Researcher: The target is a liver-like fatty acid-binding protein from Liolophura japonica, and the binder is a helical minibinder of 72 residues.

Target sequence: MDKFVGKWEQTATENMENYLKATDVPESDIKKALELLGSGLHETIEISGNDVTITESGNTSSNQQVKKGTLGQEVDFTYHSGQTCKLLFSLEGGDLVETTKGKHTTRVVRKVDGNTMTHLLTAGNVTATRTFKKP

Starting binder: MKTEEELEDKISLMLLNIIEPGGSFLDSVRVFVDLSDEEMEEMVRLLSKYFTKEELEEIVERWRELREEEAQ

Here is the predicted structure of the unmutated complex.
Amino acid sequence: MDKFVGKWEQTATENMENYLKATDVPESDIKKALELLGSGLHETIEISGNDVTITESGNTSSNQQVKKGTLGQEVDFTYHSGQTCKLLFSLEGGDLVETTKGKHTTRVVRKVDGNTMTHLLTAGNVTATRTFKKP
Amino acid sequence: MKTEEELEDKISLMLLNIIEPGGSFLDSVRVFVDLSDEEMEEMVRLLSKYFTKEELEEIVERWRELREEEAQ
């Protein structure tokens, strides 16, 4: 549990184009998103008991996306678009798993090895990777 | 006036909103609605590294629409 806690900086991505296609992001917008993915993105993970807070941000903390949940409990979550889903955080084999179910079903497996965190993102038959390091 | 770093953070938030399931670029322009005219001029300069003149014109038009909606 404690291995996930902290602020993480994104350093690499793989196969995000196909993942975004699988989640119905328009193809013209995918090109723009890929051009921007080299920006300084950060993820902050806080865990208190079974309560998980995951915050995505740029280089400052003034503009953020926040997901909150309790391990094993589905919660309602609303994306920026207004689209709703059921959000579930769980532990699977020591990995922190984020599952969303709605119009799209997505799964994010967070794996930590030392100062490296890897997201394995899955939608349908597509798997993509986001890689983070502790600064 | 927001700093350049704070403006770049809005670009990061726009990206985060685009990569959500069902995300879209023009819907994500809403993160800019609190920018002044002067700040939007600077934002356009920052975005010019990534977008064509035509795409920037679409962004600015959408930004004006969203500001108009909030003024009502």

What does the site look like?

Modeller: It spans target helices bearing Asp29, Lys32, Ala33, Leu36 and Leu37, a loop from Gly58 to Gln64, and a stretch from Tyr79 to Gln83. All structures and binding changes here are computational predictions, not measurements. Each design makes swaps in the template, the best binder so far.

Researcher: What does Glu55Gln do in the binder's fourth helix?

Modeller: It is expected to hurt. Glu55 forms a salt bridge with target Lys32, whereas glutamine only rests against it. The side chains are similar in shape, so the missing negative charge is the likely cause.

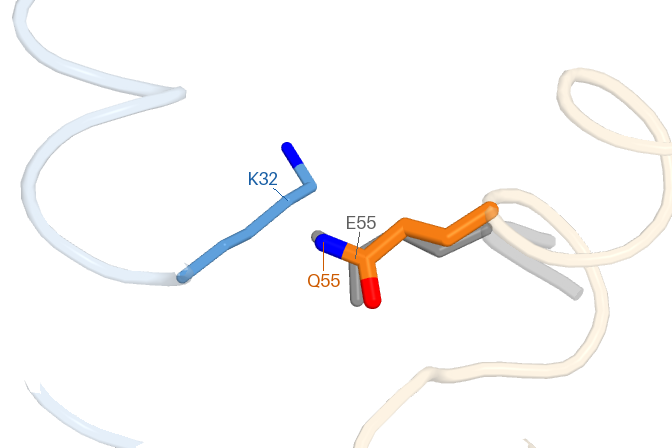
Glu55Gln beside target Lys32, with the old side chain gray, the new one orange and target residues blue. Here and below, any dashes link polar atoms that lie close in one sampled model; the discussion ignores those that don't recur across predictions.

Researcher: And Ser12Ala, in the first helix?

Modeller: That is expected to help, and it becomes the template. Serine grazes target Ser39, Gly40, Leu41 and Gly58; alanine grazes just Leu41 and Gly58. Elsewhere, the backbone of binder Gly22 gains a hydrogen bond to target Gln83. Such light contacts explain little, though alanine favors helices and may suit the nonpolar Leu41 better.

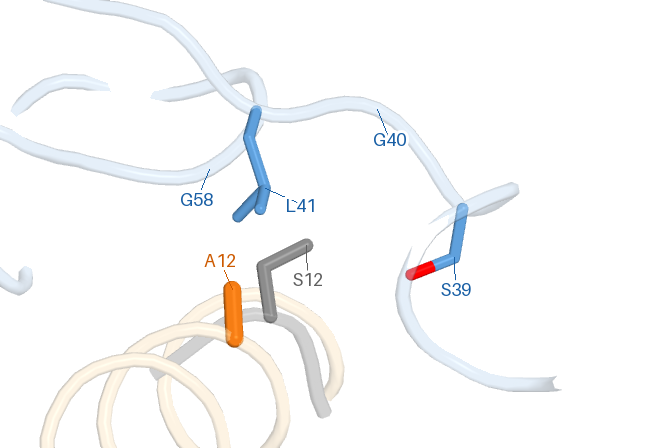
Ser12Ala near target Ser39, Gly40, Leu41 and Gly58.

Researcher: What about Leu16Gly, a turn further along?

Modeller: It is expected to hurt badly. Leucine lies against target Leu41 and Glu56, while glycine hardly reaches Gln65. The binder shifts position, and its Glu6 and Lys10 lose hydrogen bonds to target Asn63. Glycine probably leaves a gap and loosens the helix.

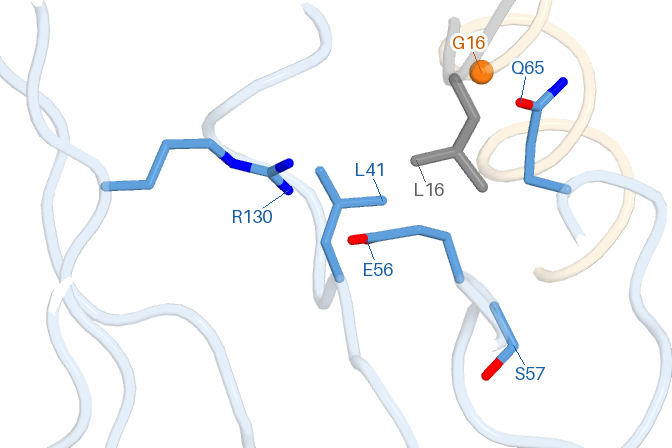
Leu16Gly with target Leu41, Glu56 and Gln65.

Researcher: How does Pro21Gln fare, at that helix's end?

Modeller: This swap is expected to help and is carried forward. Glutamine keeps proline's contacts with target Tyr79 and Gln83 and adds hydrogen bonds to Ser81 and Gln83, although binder Asn17 loses its own. An amide plausibly suits this polar patch, since proline's side chain cannot hydrogen-bond.

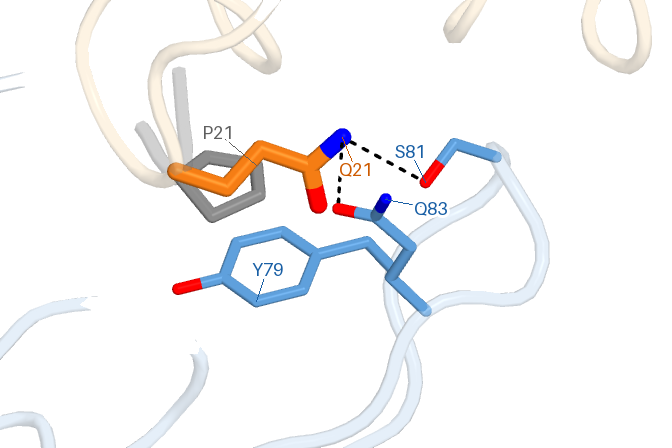
Pro21Gln with target Tyr79, Ser81 and Gln83.

Researcher: Suppose we combine Leu13Ile, Asn17His and Asp27Glu?

Modeller: Little change is expected, so the template stays. Isoleucine trades target Gln65 for Asn63, histidine settles against Tyr79 and Ser81 where asparagine only brushed them, and Glu27, in the second helix, reaches target Lys103 for a salt bridge. The effects could be small or could cancel.

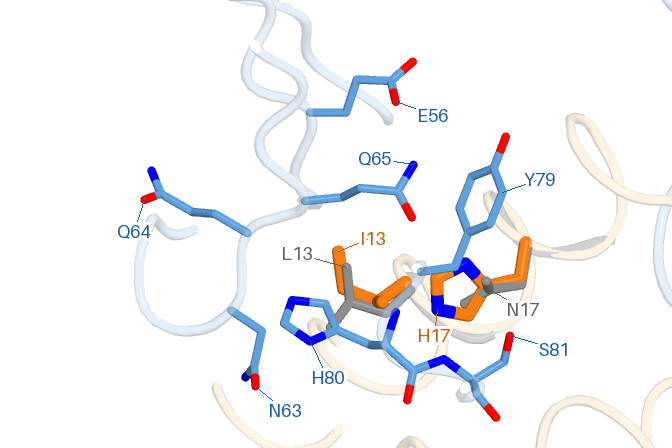
Leu13Ile and Asn17His near target Asn63, Gln65, Tyr79 and Ser81.

Researcher: And Asn17His together with Ile18Leu and Ser28His?

Modeller: This design is expected to help, and all three swaps enter the template. His17 lies against target Tyr79, His80 and Ser81, hydrogen-bonding to Gln65 and the Ser81 backbone. Leu18 touches target Val25 as isoleucine did, and His28 skims Gln83 instead of Ser81. Histidine's polar ring fits its surroundings, but no single swap can take the credit.

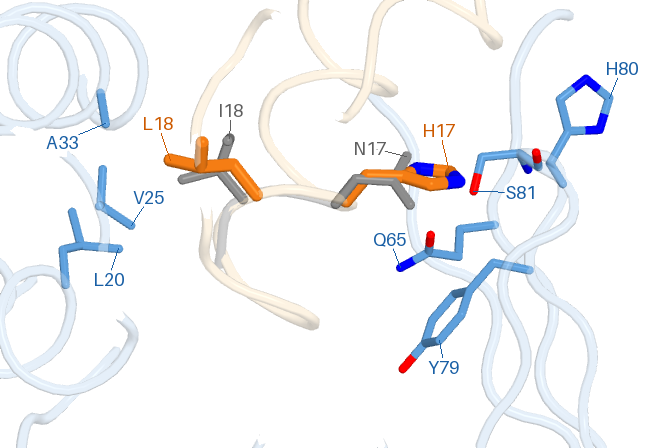
Asn17His and Ile18Leu with target Val25, Gln65, Tyr79, His80 and Ser81.

Researcher: What happens with Asp9Trp, early in the first helix?

Modeller: It is expected to hurt. Aspartate hydrogen-bonds to the target backbone at Asn59 and Thr60, and to the Thr60 side chain. Tryptophan loses those bonds and spreads toward Glu56, Ser57 and Gln64. Its bulk apparently cannot replace a compact acceptor fitted to the loop.

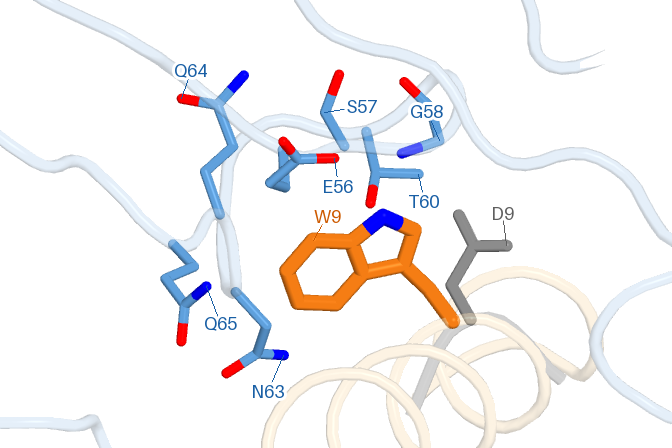
Asp9Trp with target Glu56, Ser57, Gly58, Thr60 and Gln64.

Researcher: How about Gly23Val, Val31Lys and Tyr50Trp?

Modeller: Together they are expected to hurt a great deal. Gly23, in a binder loop, gives up its backbone hydrogen bond with target Thr23, and valine meets Lys103 instead. Lys31 leans on target Ser81, while Trp50, in the third helix, keeps Leu36 but exchanges Glu35 for Lys32. Binder Phe25 also loses packing against target Asp29 and Lys32. The loop may need glycine's flexibility, though that swap is not isolated.

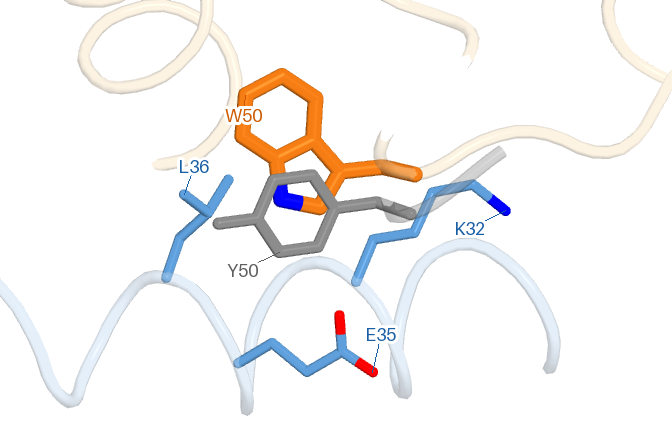
Tyr50Trp with target Lys32, Glu35 and Leu36.

Researcher: What does Lys10Leu do in the first helix?

Modeller: It is expected to make no real difference, and lysine stays. Leucine still contacts target Asn63 but cannot make lysine's hydrogen bond to it. That bond seems to contribute little, perhaps because water competes for it.

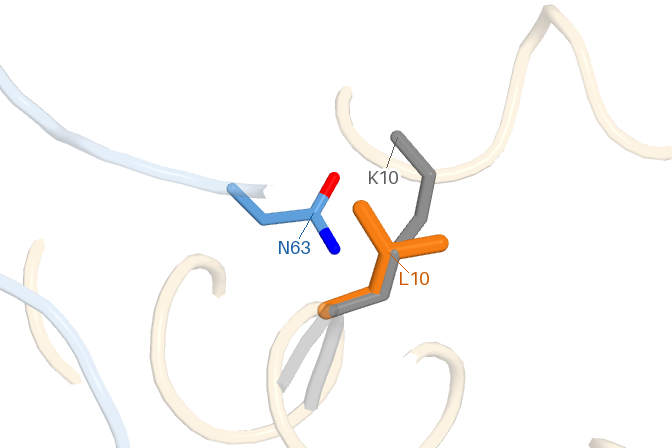
Lys10Leu beside target Asn63.

Researcher: And Leu16His, Leu18Asn and Ser24Lys together?

Modeller: That set is expected to hurt severely. His16 keeps leucine's contact with target Glu56, adds Leu41 and Ser57, and hydrogen-bonds to the Ser57 backbone. Asn18 still meets target Val25, and Lys24, in the binder's loop, still meets Pro26. These contacts don't explain the decline. One possibility is the cost of burying polar groups where leucines sat.

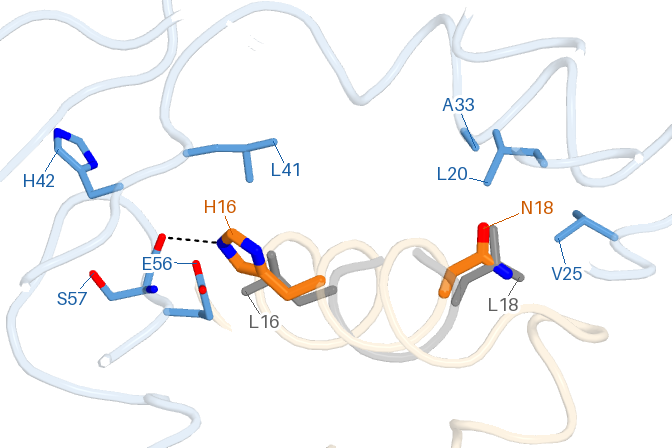
Leu16His and Leu18Asn with target Val25, Leu41, Glu56 and Ser57.

Researcher: What comes of Asp9Thr, Ile19Tyr and Phe25Val?

Modeller: They are expected to hurt sharply. Threonine keeps a hydrogen bond to target Thr60 but loses aspartate's bonds to the loop backbone. Tyr19 adds target Leu20 and Arg130 to isoleucine's Met16 and Leu37. Val25, in the binder's second helix, no longer reaches target Lys32, Ala33 or Leu36. Losses at two separate patches may outweigh anything tyrosine adds.

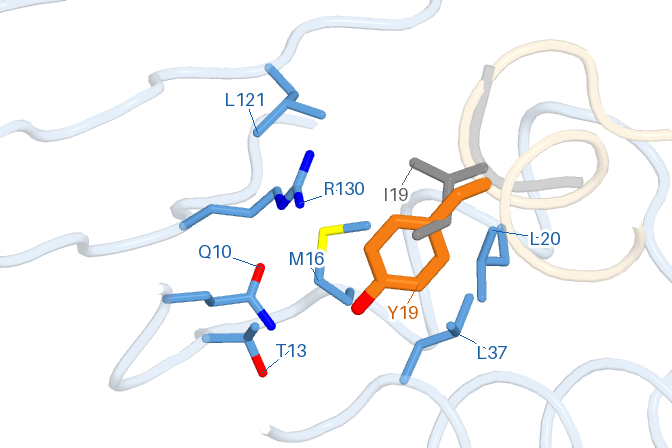
Ile19Tyr with target Met16, Leu20, Leu37 and Arg130.

Researcher: What about Gly22Tyr, in the loop after the first helix?

Modeller: It is expected neither to help nor to hurt, so glycine remains. Glycine only brushes target Thr23 and Val25. Tyrosine lies against both, plus Tyr19, His104 and Thr106, and hydrogen-bonds to Tyr19. Binder His17, however, loses its bond to target Gln65. There is room for a ring, but more contact brings no predicted gain.

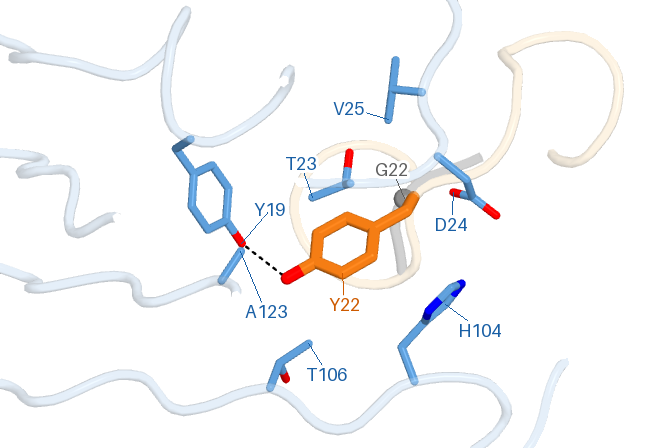
Gly22Tyr with target Tyr19, Thr23, Val25, His104 and Thr106.

Researcher: And Leu15Val, midway along the first helix?

Modeller: Valine is expected to hurt. Leucine fits against target Ala33, Leu36 and Leu37, and the shorter side chain loses Ala33. It probably underfills this hydrophobic patch, and its branching near the backbone suits a helix less well.

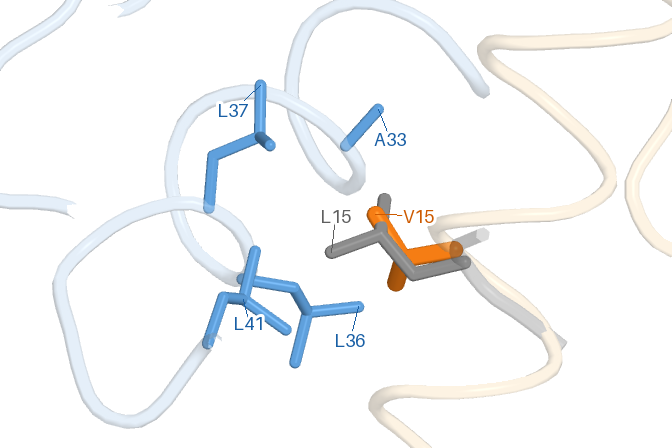
Leu15Val with target Ala33, Leu36 and Leu37.

Researcher: How do Leu15Ala, Leu18Arg and Phe25Leu fare?

Modeller: The combination is expected to hurt heavily. Arg18 leaves target Val25 for a salt bridge with Asp29 and a hydrogen bond to the Pro26 backbone. Ala15 and Leu25 keep their predecessors' partners on the target helix, but both are smaller. Thinner hydrophobic packing could be responsible, though the swaps cannot be separated.

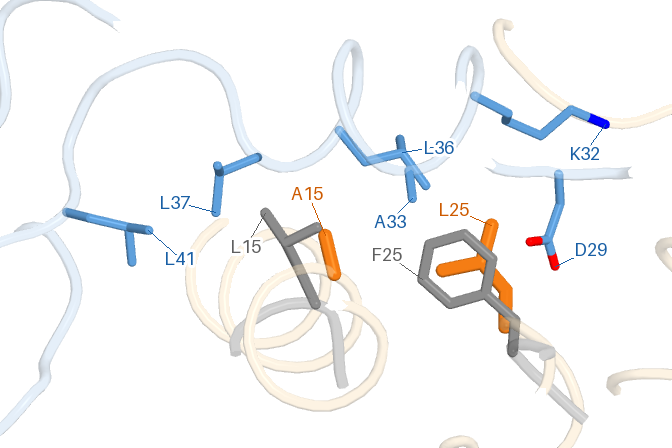
Phe25Leu and Leu15Ala with target Asp29, Lys32, Ala33, Leu36 and Leu37.

Researcher: What does His17Ser do?

Modeller: Essentially no change is expected, and the template keeps histidine. Serine just skims target Ser81, giving up histidine's hydrogen bonds and its contacts with Tyr79 and His80. Binder Gln21 regains a bond to target Ser81, which may compensate. Histidine thus looks dispensable, a reason not to credit it alone for the earlier gain.

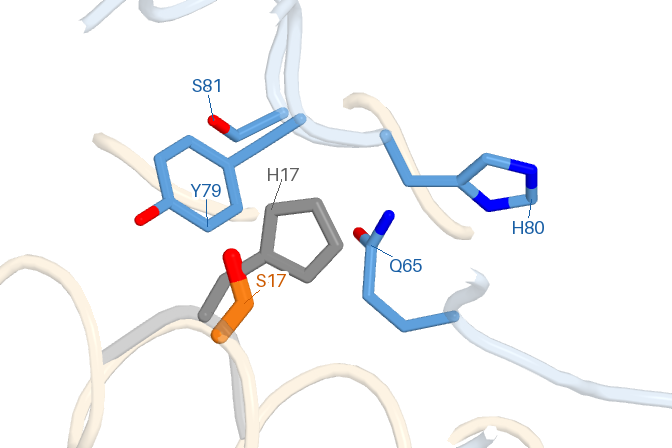
His17Ser with target Gln65, Tyr79, His80 and Ser81.

Researcher: And Lys10Gln, His17Phe and Leu18Ile?

Modeller: This design is expected to hurt. Gln10 touches target Asn63 without a hydrogen bond, Phe17 covers histidine's patch without its bonds, and Ile18 still meets target Val25. Bonds at 10 and 17 were each dispensable alone, so their absence is an incomplete explanation. A nonpolar ring among polar groups may matter, as may binder Ile19 losing target Leu37.

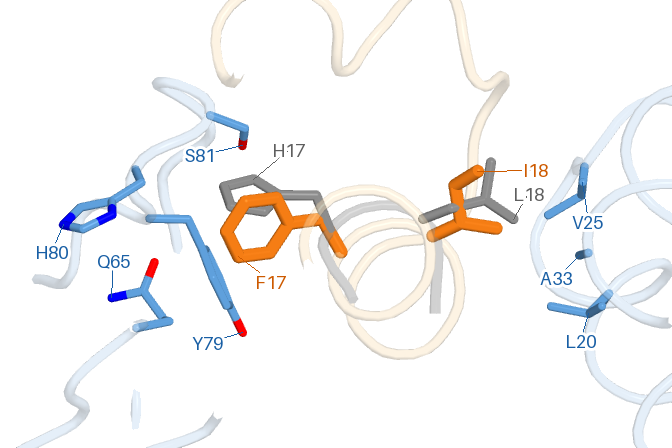
His17Phe and Leu18Ile with target Val25, Gln65, Tyr79, His80 and Ser81.

Researcher: What happens with Leu15Phe?

Modeller: It is expected to hurt greatly. The ring keeps target Ala33 and Leu36 but moves from Leu37 toward Lys32. Binder Phe25 loses target Ala33, and binder Glu55 comes near the like-charged target Asp29. Phenylalanine seems to crowd its neighbours; with valine also worse, this patch appears to select for shape as well as hydrophobicity.

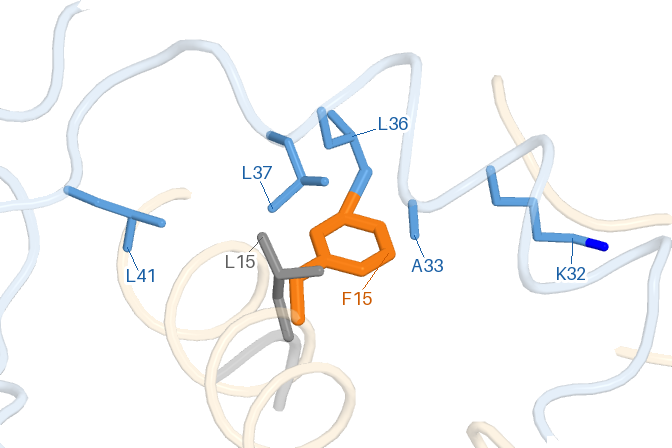
Leu15Phe with target Lys32, Ala33, Leu36 and Leu37.

Researcher: And Phe25Ala?

Modeller: That swap is expected to hurt badly. The backbone hydrogen bond to target Asp29 survives, but the ring's packing against Asp29, Lys32, Ala33 and Leu36 disappears. This suggests the side chain does much of the work by covering the target helix.

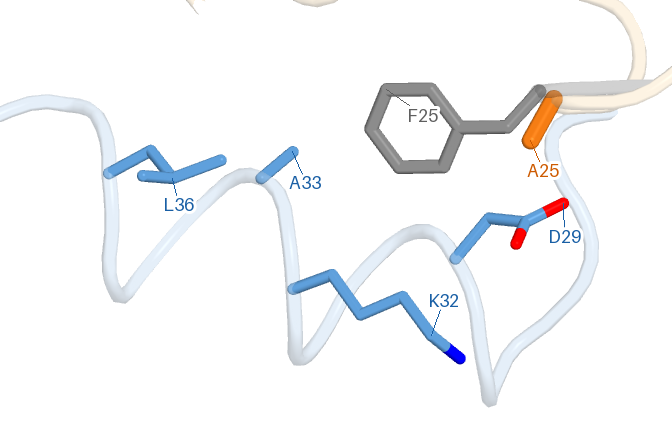
Phe25Ala with target Asp29, Lys32, Ala33 and Leu36.

Researcher: Which design comes out best overall?

Modeller: The one carrying Ser12Ala, Asn17His, Ile18Leu, Pro21Gln and Ser28His. It is predicted to bind far better than the start, with a confidently modelled interface.

Best binder: MKTEEELEDKIALMLLHLIEQGGSFLDHVRVFVDLSDEEMEEMVRLLSKYFTKEELEEIVERWRELREEEAQ

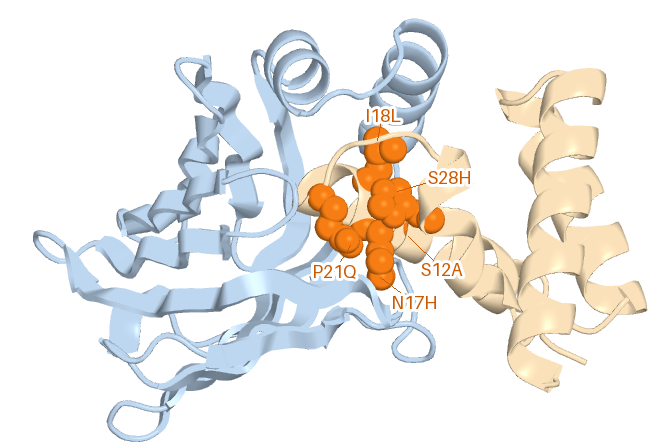
The whole final complex, with the target pale blue, the binder pale orange and side chains that differ from the start as orange spheres.

Researcher: So what does this target want from a binder?

Modeller: The predictions favor well-fitted hydrophobic side chains against the target's Lys32 to Leu37 stretch: leucine at binder position 15 and phenylalanine at 25. They also favor leucine at 16, beside target Glu56. Around these, they prefer aspartate at 9 for the target's Asn59 and Thr60 backbone, glutamate at 55 for Lys32, alanine over serine at 12, and glutamine over proline at 21, by Tyr79 and Gln83.

Binder positions 10, 17 and 22 each tolerate a quite different side chain. Keeping Gly23 and a hydrophobic residue at 18 looks prudent, though that evidence comes only from combined swaps. The predictions argue against stripping the side chains at 16 or 25, shrinking or enlarging 15, putting bulk at 9 and neutralizing 55. Extra contacts alone do not reliably improve predicted binding.